# A minibinder against a bacterial pyridoxamine 5'-phosphate oxidase N-terminal domain protein

The target is a bacterial protein containing a pyridoxamine 5'-phosphate oxidase N-terminal domain. Its site spans helices, strands and loops, and faces an 83-residue minibinder with three helices. All structures and outcomes described here are model predictions, and none comes from an experiment.

Target sequence: MNEVLNFLKSNPVQFFATVGLDNKPKVRPFQFMLEKDGKLFFCTSNEKEVYKEIKSNPYVELCSSSLESVWVRLHGKVIFKNDPDIKSKILENNPLIKSIYQTPDNPIFEIFYLEGAEAVFYDFSGNPPKKYSL

Starting binder: GNAFFAIFADMFLGDGDFNENGLEMFYLWLLSQLEQLQQMLEEAEENGDEDDEETRRYIRALRRQIRRIREEIAEVEEEMASQ

Computed backbone of the complex, before any changes:
């Protein structure tokens, strides 16, 4: 969905919420990487606590807001995918991420998308929130 | 600013505290974001329907983010020059 994609790209910090291993909420900033075949891809290291959390419970939600007083909640089920072409594109587009992982086949470099995702947009218009199934 | 740097570092550097290497990494990230936003703005201005309010709002949001990123780049460049 172009509106979802444009929002995530123009507001690059998304607060990503997980169920912790202690069954309590955890949150940290993430950045959307790219879209392929209608799927929104993110990345992480399999050495991070968030990786362990989403492996244990893959249901997540992120929130991002704009300078226009609009915000999105995007939820779904994390599906990890080992796709070297997508990994290569992420590194090509993001020099900082490339400095961390160097190559697409780095064993700690993980990418994932959200299956069954729904984005809900909110504002102060008084209109019902807009929903997009992805 | 300081809040944006802290968010960046948590996002990309994990749980560690920042140092001067983190500032250079943040600078490179800002440059990458600026390039992406500029390309998005160019595409929107060339291909967008100027009569569509949502298109105009999107272009305005891109211009605001580009301005904010440029301000942050300037602050980071000043900080690096003072080292």
């Amino acid at each position: 969905m172009n509106e979802v994609l444009n929002f995530l790209k123009s507001n690059p910090v998304q607060f990503f919420a997980t169920v912790g291993l202690d069954n309590k909420p955890k949150v940290r900033p993430f950045q959307f990487m790219l879209e392929k075949d209608g799927k929104l891809f993110f990345c992480t290291s399999n050495e991070k606590e968030v990786y362990k959390e989403i492996k244990s419970n893959p249901y997540v939600e992120l929130c991002s807001s704009s300078l226009e007083s609009v915000w999105v909640r995007l939820h779904g089920k994390v599906i990890f995918k080992n796709d070297p072409d997508i990994k290569s594109k992420i590194l090509e587009n993001n020099p900082l991420i490339k400095s961390i992982y160097q190559t697409p086949d780095n064993p700690i470099f993980e990418i994932f998308y959200l299956e069954g995702a729904e984005a809900v947009f909110y504002d102060f218009s008084g209109n019902p929130p807009k929903k997009y199934s992805l | 600013g300081n809040a944006f740097f802290a968010i960046f570092a948590d996002m990309f550097l994990g749980d560690g505290d920042f140092n001067e290497n983190g500032l250079e990494m943040f600078y490179l990230w800002l440059l990458s974001q600026l390039e992406q936003l500029q390309q998005m703005l160019e595409e929107a201005e060339e291909n967008g329907d100027e009569d569509d309010e949502e298109t105009r709002r999107y272009i305005r949001a891109l211009r605001r983010q580009i301005r904010r990123i440029r301000e942050e780049i300037a602050e980071v460049e000043e900080e690096m020059a003072s080292q």

Replacements always refer to the binder. Each variant is built on the current lead, initially the starting binder, and compared with it.

## Helix 1 and its neighbouring helices

The first variant, p.Ala6Glu + p.Ile7Leu + p.Gly14Asp + p.Tyr58Met, leaves predicted binding essentially unchanged and is not kept. In helix 1, Ile7 lies against target Val13 and Pro29, whereas Leu7 meets target Phe15. In helix 3, Met58 takes over the contact of Tyr58 with target Asn6. Neither new acid finds a steady partner.

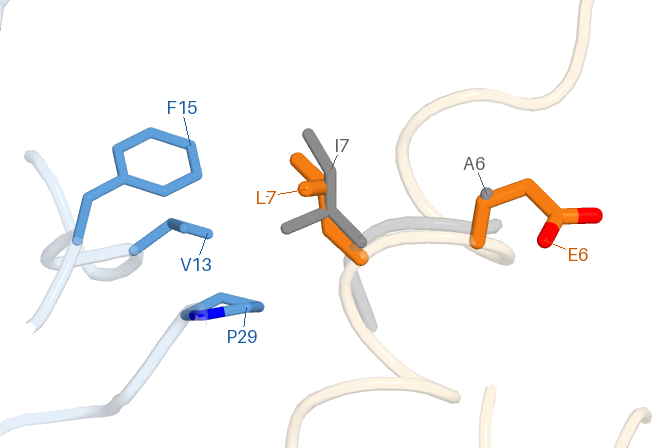
Replacements p.Ile7Leu and p.Ala6Glu near target Val13, Phe15 and Pro29, with old side chains gray, new ones orange and target residues blue. Here and below, any dashes link polar atoms that lie close in one sampled model; the description keeps to bonds found in a majority of the models.

With p.Gln36Ile, the design ranks higher and becomes the current lead. Neither side chain at this helix 2 position engages the target steadily, so the contacts leave the gain unexplained.

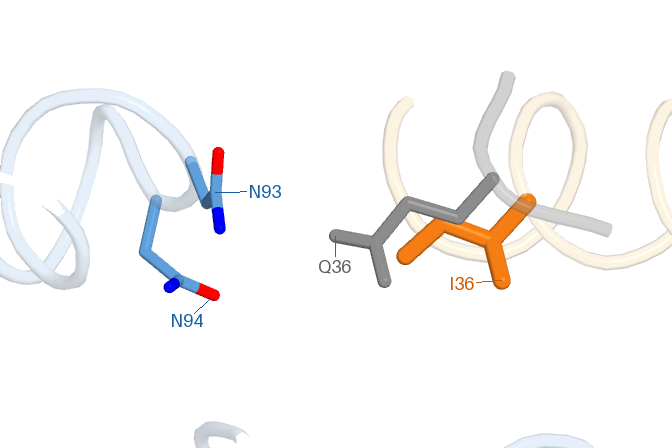
Replacement p.Gln36Ile with target Asn93 and Asn94.

The pair p.Glu54Asp + p.Ala61Phe, both in helix 3, is predicted to impair binding and is dropped. The shorter Asp54 loses the salt bridge to target Lys130. Phe61 still rests on target Glu68, but binder Arg64 and Gln65 lose their hydrogen bonds to the backbone of target Leu67 and Ser10, respectively. The bulky ring may displace the helix, though either replacement could be responsible.

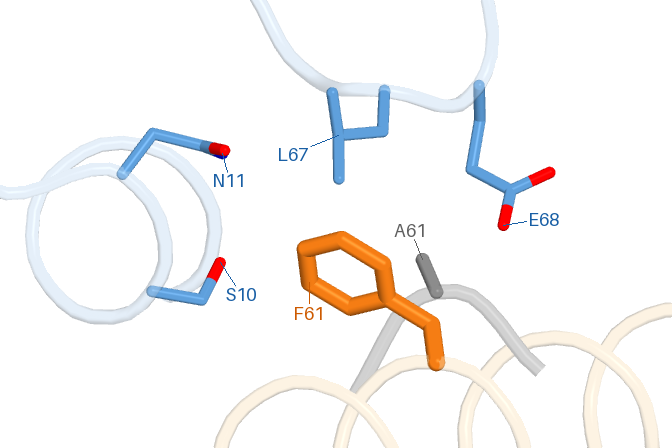
Replacement p.Ala61Phe with target Ser10, Asn11, Leu67 and Glu68.

Tried alone, p.Ile7Leu gives a better predicted binder and is carried forward. Leucine covers target Val13 and Pro29 as isoleucine does, while binder Arg57 and Arg60 gain packing against target Glu68. Leucine favors helices more than isoleucine, which may help seat helix 1. The first variant's other replacements may have masked this benefit.

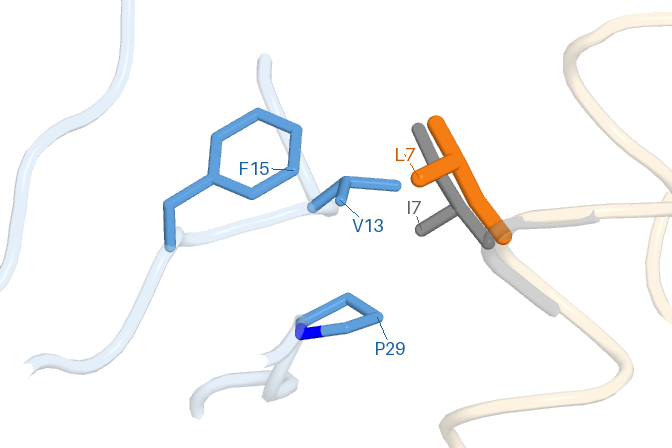
Replacement p.Ile7Leu with target Val13, Phe15 and Pro29.

## The rim and the hydrophobic centre

Next, p.Phe4Leu + p.Asp10Glu + p.Ser32His + p.Gln65Asn is predicted to be advantageous, and all four enter the lead. Ser32 in helix 2 has no steady partner, but His32 hydrogen-bonds to the backbone of target Asn93 and lies against target Asn94 and Pro95. Leu4 only grazes target Val13, Glu10 retains target Pro29, and Asn65 keeps the backbone bond to target Ser10. Histidine's added reach is a plausible contributor, but no variant isolates it.

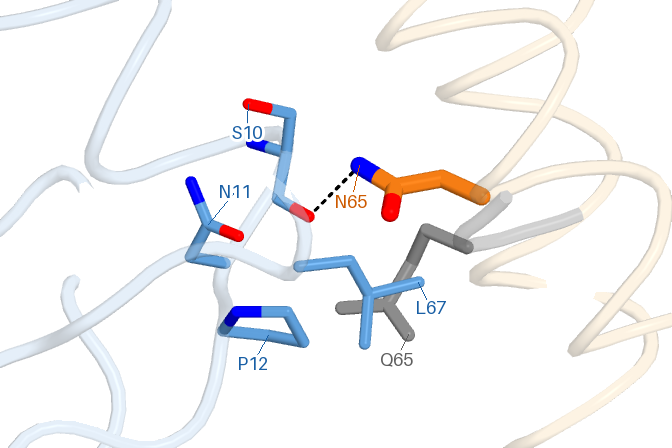
Replacement p.Gln65Asn with target Ser10, Asn11, Pro12 and Leu67.

The loop replacement p.Leu13Phe is predicted to be tolerated, and the lead stays as it is. Neither residue holds a steady target contact, so the ring appears to add nothing.

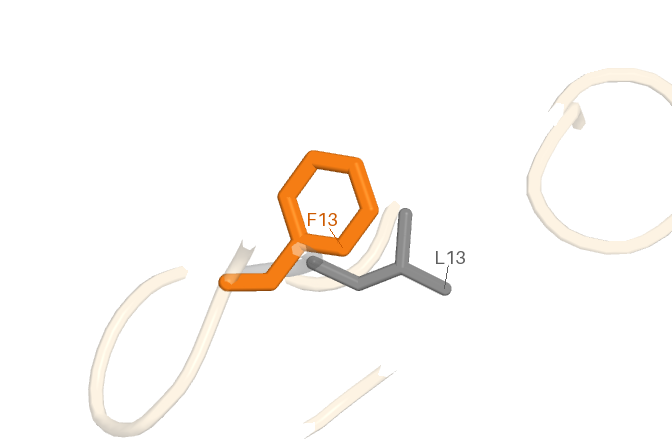
Replacement p.Leu13Phe, with no target residue close enough to be drawn.

The variant p.Phe8Tyr + p.Asn65Ile ranks far lower and is discarded. It yields no reliable model of the complex. In the lead, Phe8 sits on target Leu96, where a hydroxyl could be costly to bury, and Asn65 makes a hydrogen bond that an isoleucine side chain cannot. Either change may matter.

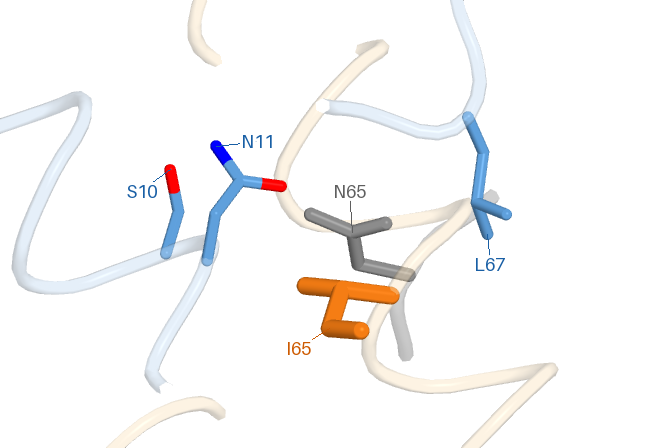
Replacement p.Asn65Ile with target Ser10, Asn11 and Leu67.

For p.Phe12Ile + p.Ala61Asp, predicted binding is sharply reduced, and the lead is retained. Phe12 in helix 1 spans target Gln31, Leu96, Ile97 and Ile100, but Ile12 reaches only Leu96. Binder Met11 also leaves target Pro29 and Phe30. Asp61 hydrogen-bonds to target Asn11 but puts a negative charge beside target Glu68. Lost hydrophobic packing and repulsion are both credible causes.

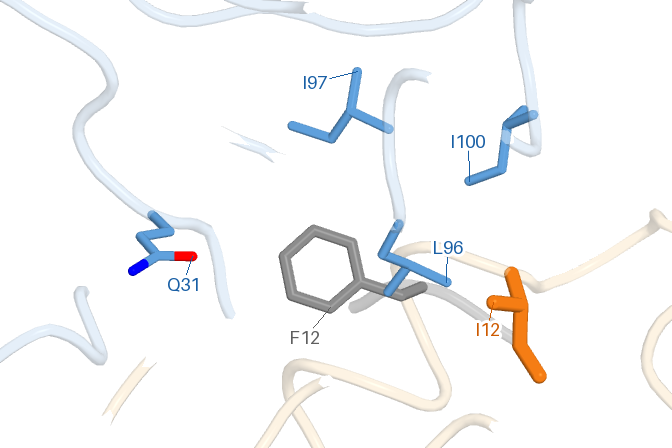
Replacement p.Phe12Ile with target Gln31, Leu96, Ile97 and Ile100.

Combining p.Phe12Trp + p.His32Ile + p.Leu37Met + p.Tyr58Lys produces a much poorer predicted binder, also set aside. Its placement is too uncertain to interpret. Tryptophan may overfill the space Phe12 occupies, and isoleucine cannot reproduce the hydrogen bond of His32. The contacts of Leu37 and Tyr58 with target Ser10 and Asn6 are also at stake, so no single cause stands out.

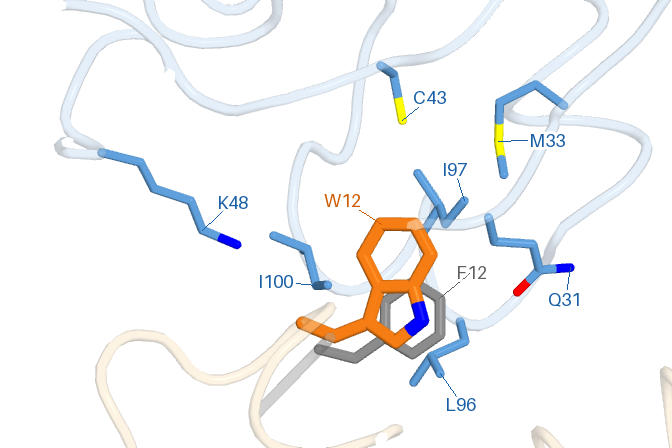
Replacement p.Phe12Trp among target residues including Gln31, Leu96, Ile97 and Ile100.

## Polar edges and the Val13–Phe15–Pro29 patch

With p.Asn65Lys, the design ranks about level with the lead and is not adopted. Lysine exchanges the backbone bond to target Ser10 for packing there and a salt bridge to target Glu68. Meanwhile, binder Glu54 loses its bridge to target Lys130, and binder Arg64 its backbone bond to target Leu67. Gains and losses may cancel.

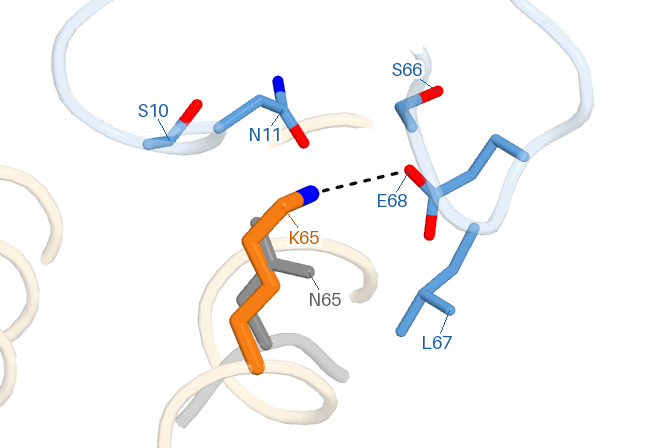
Replacement p.Asn65Lys with target Ser10, Asn11, Ser66, Leu67 and Glu68.

The set p.His32Phe + p.Gln33Lys + p.Met40Phe + p.Ala61Val is predicted to be severely damaging and is rejected. No dependable binding arrangement emerges. The set alters the helix 2 residues that hydrogen-bond to target Asn93 and Gln31, and adds bulk where Met40 meets target Asn6 and Lys9 and Ala61 meets target Glu68. Their separate effects are unknown.

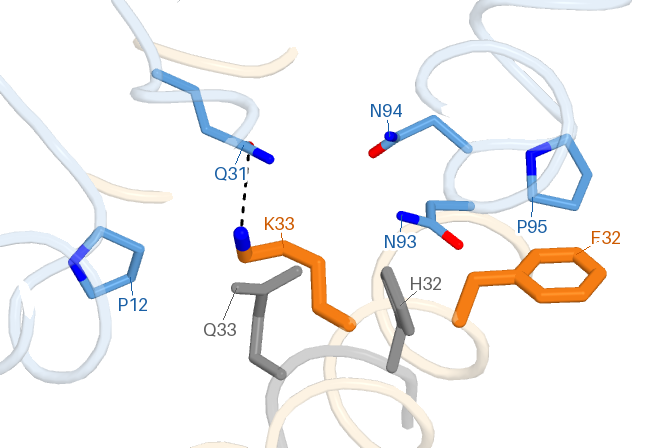
Replacements p.His32Phe and p.Gln33Lys with target Pro12, Gln31, Asn93, Asn94 and Pro95.

Predicted binding is about the same with p.Leu7Met, so leucine stays. Both side chains cover target Val13, Phe15 and Pro29, suggesting that this nonpolar patch accepts either shape.

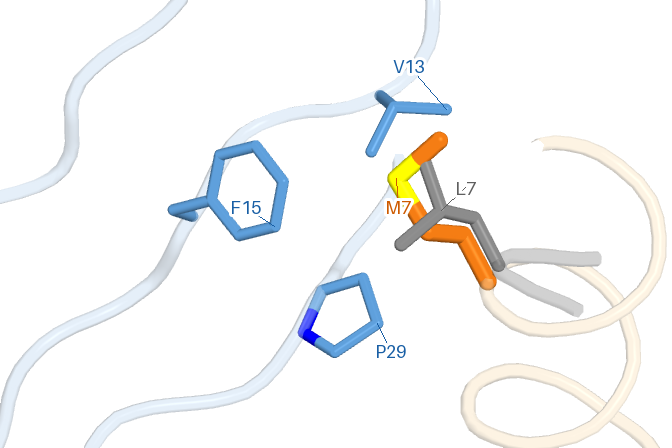
Replacement p.Leu7Met with target Val13, Phe15 and Pro29.

The variant p.Glu50Pro + p.Ala61Ser is predicted to improve binding and becomes the current lead. Where Ala61 merely touches target Glu68, the small hydroxyl of Ser61 hydrogen-bonds to it. Position 50 has no steady target contact before or after, but proline may stiffen its loop. Either could help, and the gain comes although binder Glu54 loses its salt bridge and binder Asn65 its backbone bond.

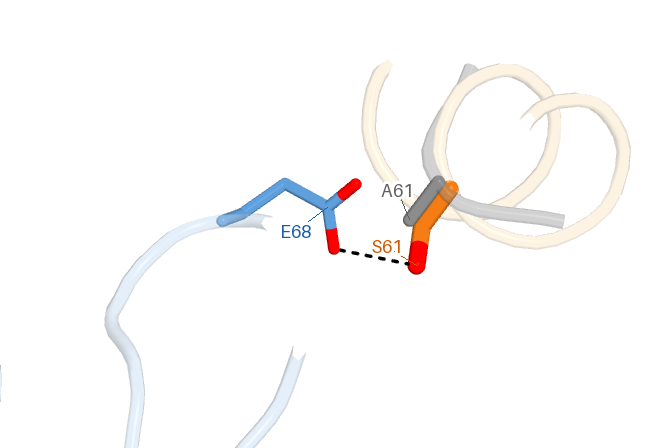
Replacement p.Ala61Ser with target Glu68.

## Helices 2 and 3 along the target surface

The single replacement p.Asn21Phe ranks far lower and is not kept. Neither residue at this early helix 2 position contacts the target steadily, yet helix 1 shifts: binder Leu7 leaves target Phe15, Phe8 leaves target Leu96, and Met11 leaves target Pro29. Asparagine may support the local fold that positions helix 1.

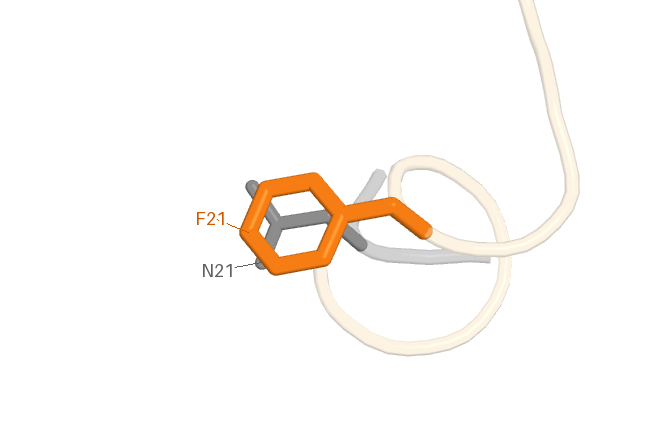
Replacement p.Asn21Phe, which has no target residue near enough to show.

A variant carrying p.Leu7Phe + p.Tyr58Asn + p.Arg64Asn + p.Asn65Tyr is a poorer predicted binder, leaving the lead in place. Phe7 keeps leucine's partners, and Tyr65 gains packing on target Pro12 and Leu67. However, Asn58 no longer reaches target Asn6, and Asn64 offers target Glu68 a hydrogen bond instead of a salt bridge. Binder Ser61 also loses its bond to that glutamate, so weakened helix 3 contacts are a possible explanation.

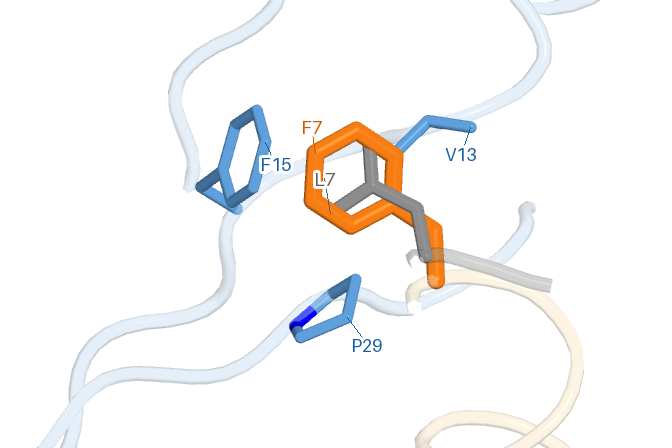
Replacement p.Leu7Phe with target Val13, Phe15 and Pro29.

Together, p.Phe8Met + p.Ser61Val + p.Leu62Val + p.Arg68Ser greatly reduce predicted binding and are dropped. Met8 still meets target Leu96, but Val61 cannot hydrogen-bond to target Glu68. Val62 loses a faint contact with target Ser10, and Ser68 loses arginine's packing on target Leu67. Valine's modest helix preference may compound these losses.

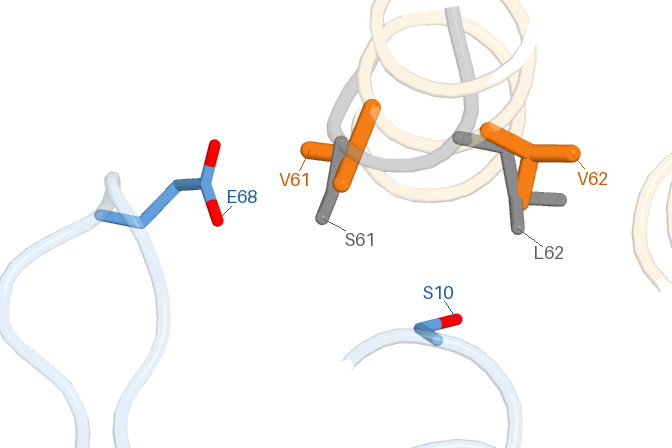
Replacements p.Ser61Val and p.Leu62Val with target Ser10 and Glu68.

On its own, p.Gln33Glu is predicted to be strongly damaging, and glutamine stays. Both residues hydrogen-bond to target Gln31, so the contacts do not account for the drop. One inference is that a charge is costly to strip of water here, where a neutral amide is not.

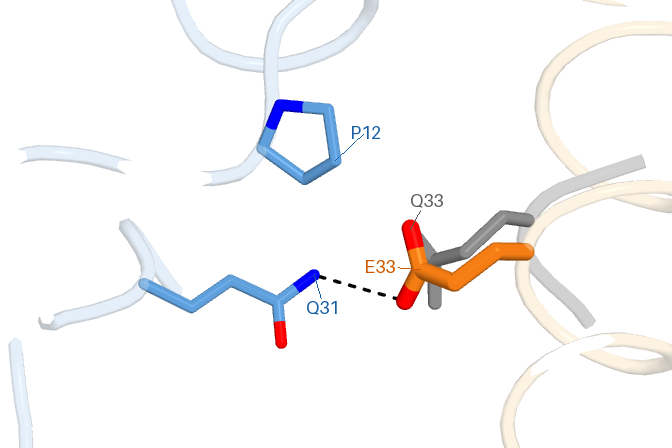
Replacement p.Gln33Glu with target Pro12 and Gln31.

The variant p.Glu10Pro + p.Met40Val + p.Leu62Ala + p.Arg64Gln ranks far lower and is not adopted. Pro10 still touches target Pro29 but may distort helix 1. Val40 keeps target Lys9 and loses target Asn6, while Ala62 no longer brushes target Ser10. At target Glu68, Gln64 reduces the salt bridge to a hydrogen bond, and the bond from binder Ser61 disappears. The damage cannot be assigned to one replacement.

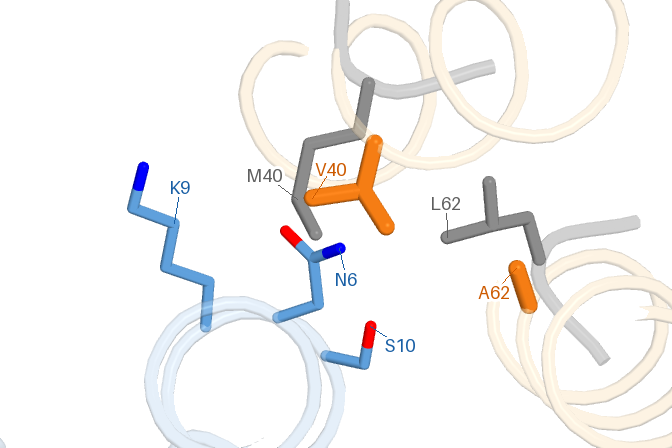
Replacements p.Met40Val and p.Leu62Ala with target Asn6, Lys9 and Ser10.

## The overall best design

The best design carries p.Phe4Leu + p.Ile7Leu + p.Asp10Glu + p.Ser32His + p.Gln36Ile + p.Glu50Pro + p.Ala61Ser + p.Gln65Asn. It ranks far higher than the start, and its interface is predicted with confidence.

Final binder: GNALFALFAEMFLGDGDFNENGLEMFYLWLLHQLEILQQMLEEAEENGDPDDEETRRYIRSLRRNIRRIREEIAEVEEEMASQ

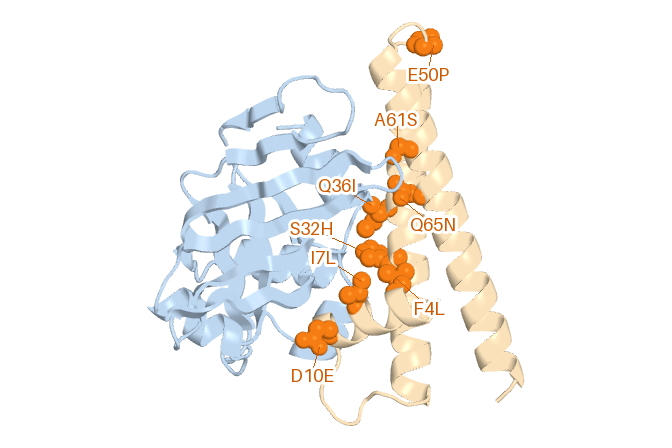
The final complex, with the target pale blue, the binder pale orange and side chains that differ from the start as orange spheres.

## What the target wants

The predictions favor a hydrophobic helix 1 face. Leucine or methionine at binder position 7 covers target Val13, Phe15 and Pro29, with Met11 on target Pro29 and Phe30. Phe8 and Phe12 meet target Leu96, and Phe12 extends to target Ile97 and Ile100. Every variant altering either phenylalanine ranks far lower, though always alongside other replacements.

In helix 2, the favored design places Met25 and Trp29 on target Leu96, and Leu37 and Met40 along the target's first helix. Neutral Gln33 bonds to target Gln31, and His32 to the backbone of target Asn93. In helix 3, Tyr58 meets target Asn6, while small, polar Ser61 and positive Arg64 complement target Glu68.

The clearest replacements to avoid are glutamate at binder position 33 and phenylalanine at 21, each predicted to be damaging alone. Combined variants also argue, less firmly, against acidic or larger nonpolar residues at 61 and against losing the charge at 64. Positions without steady target contacts still deserve attention, as the predicted benefit of Ile36 shows.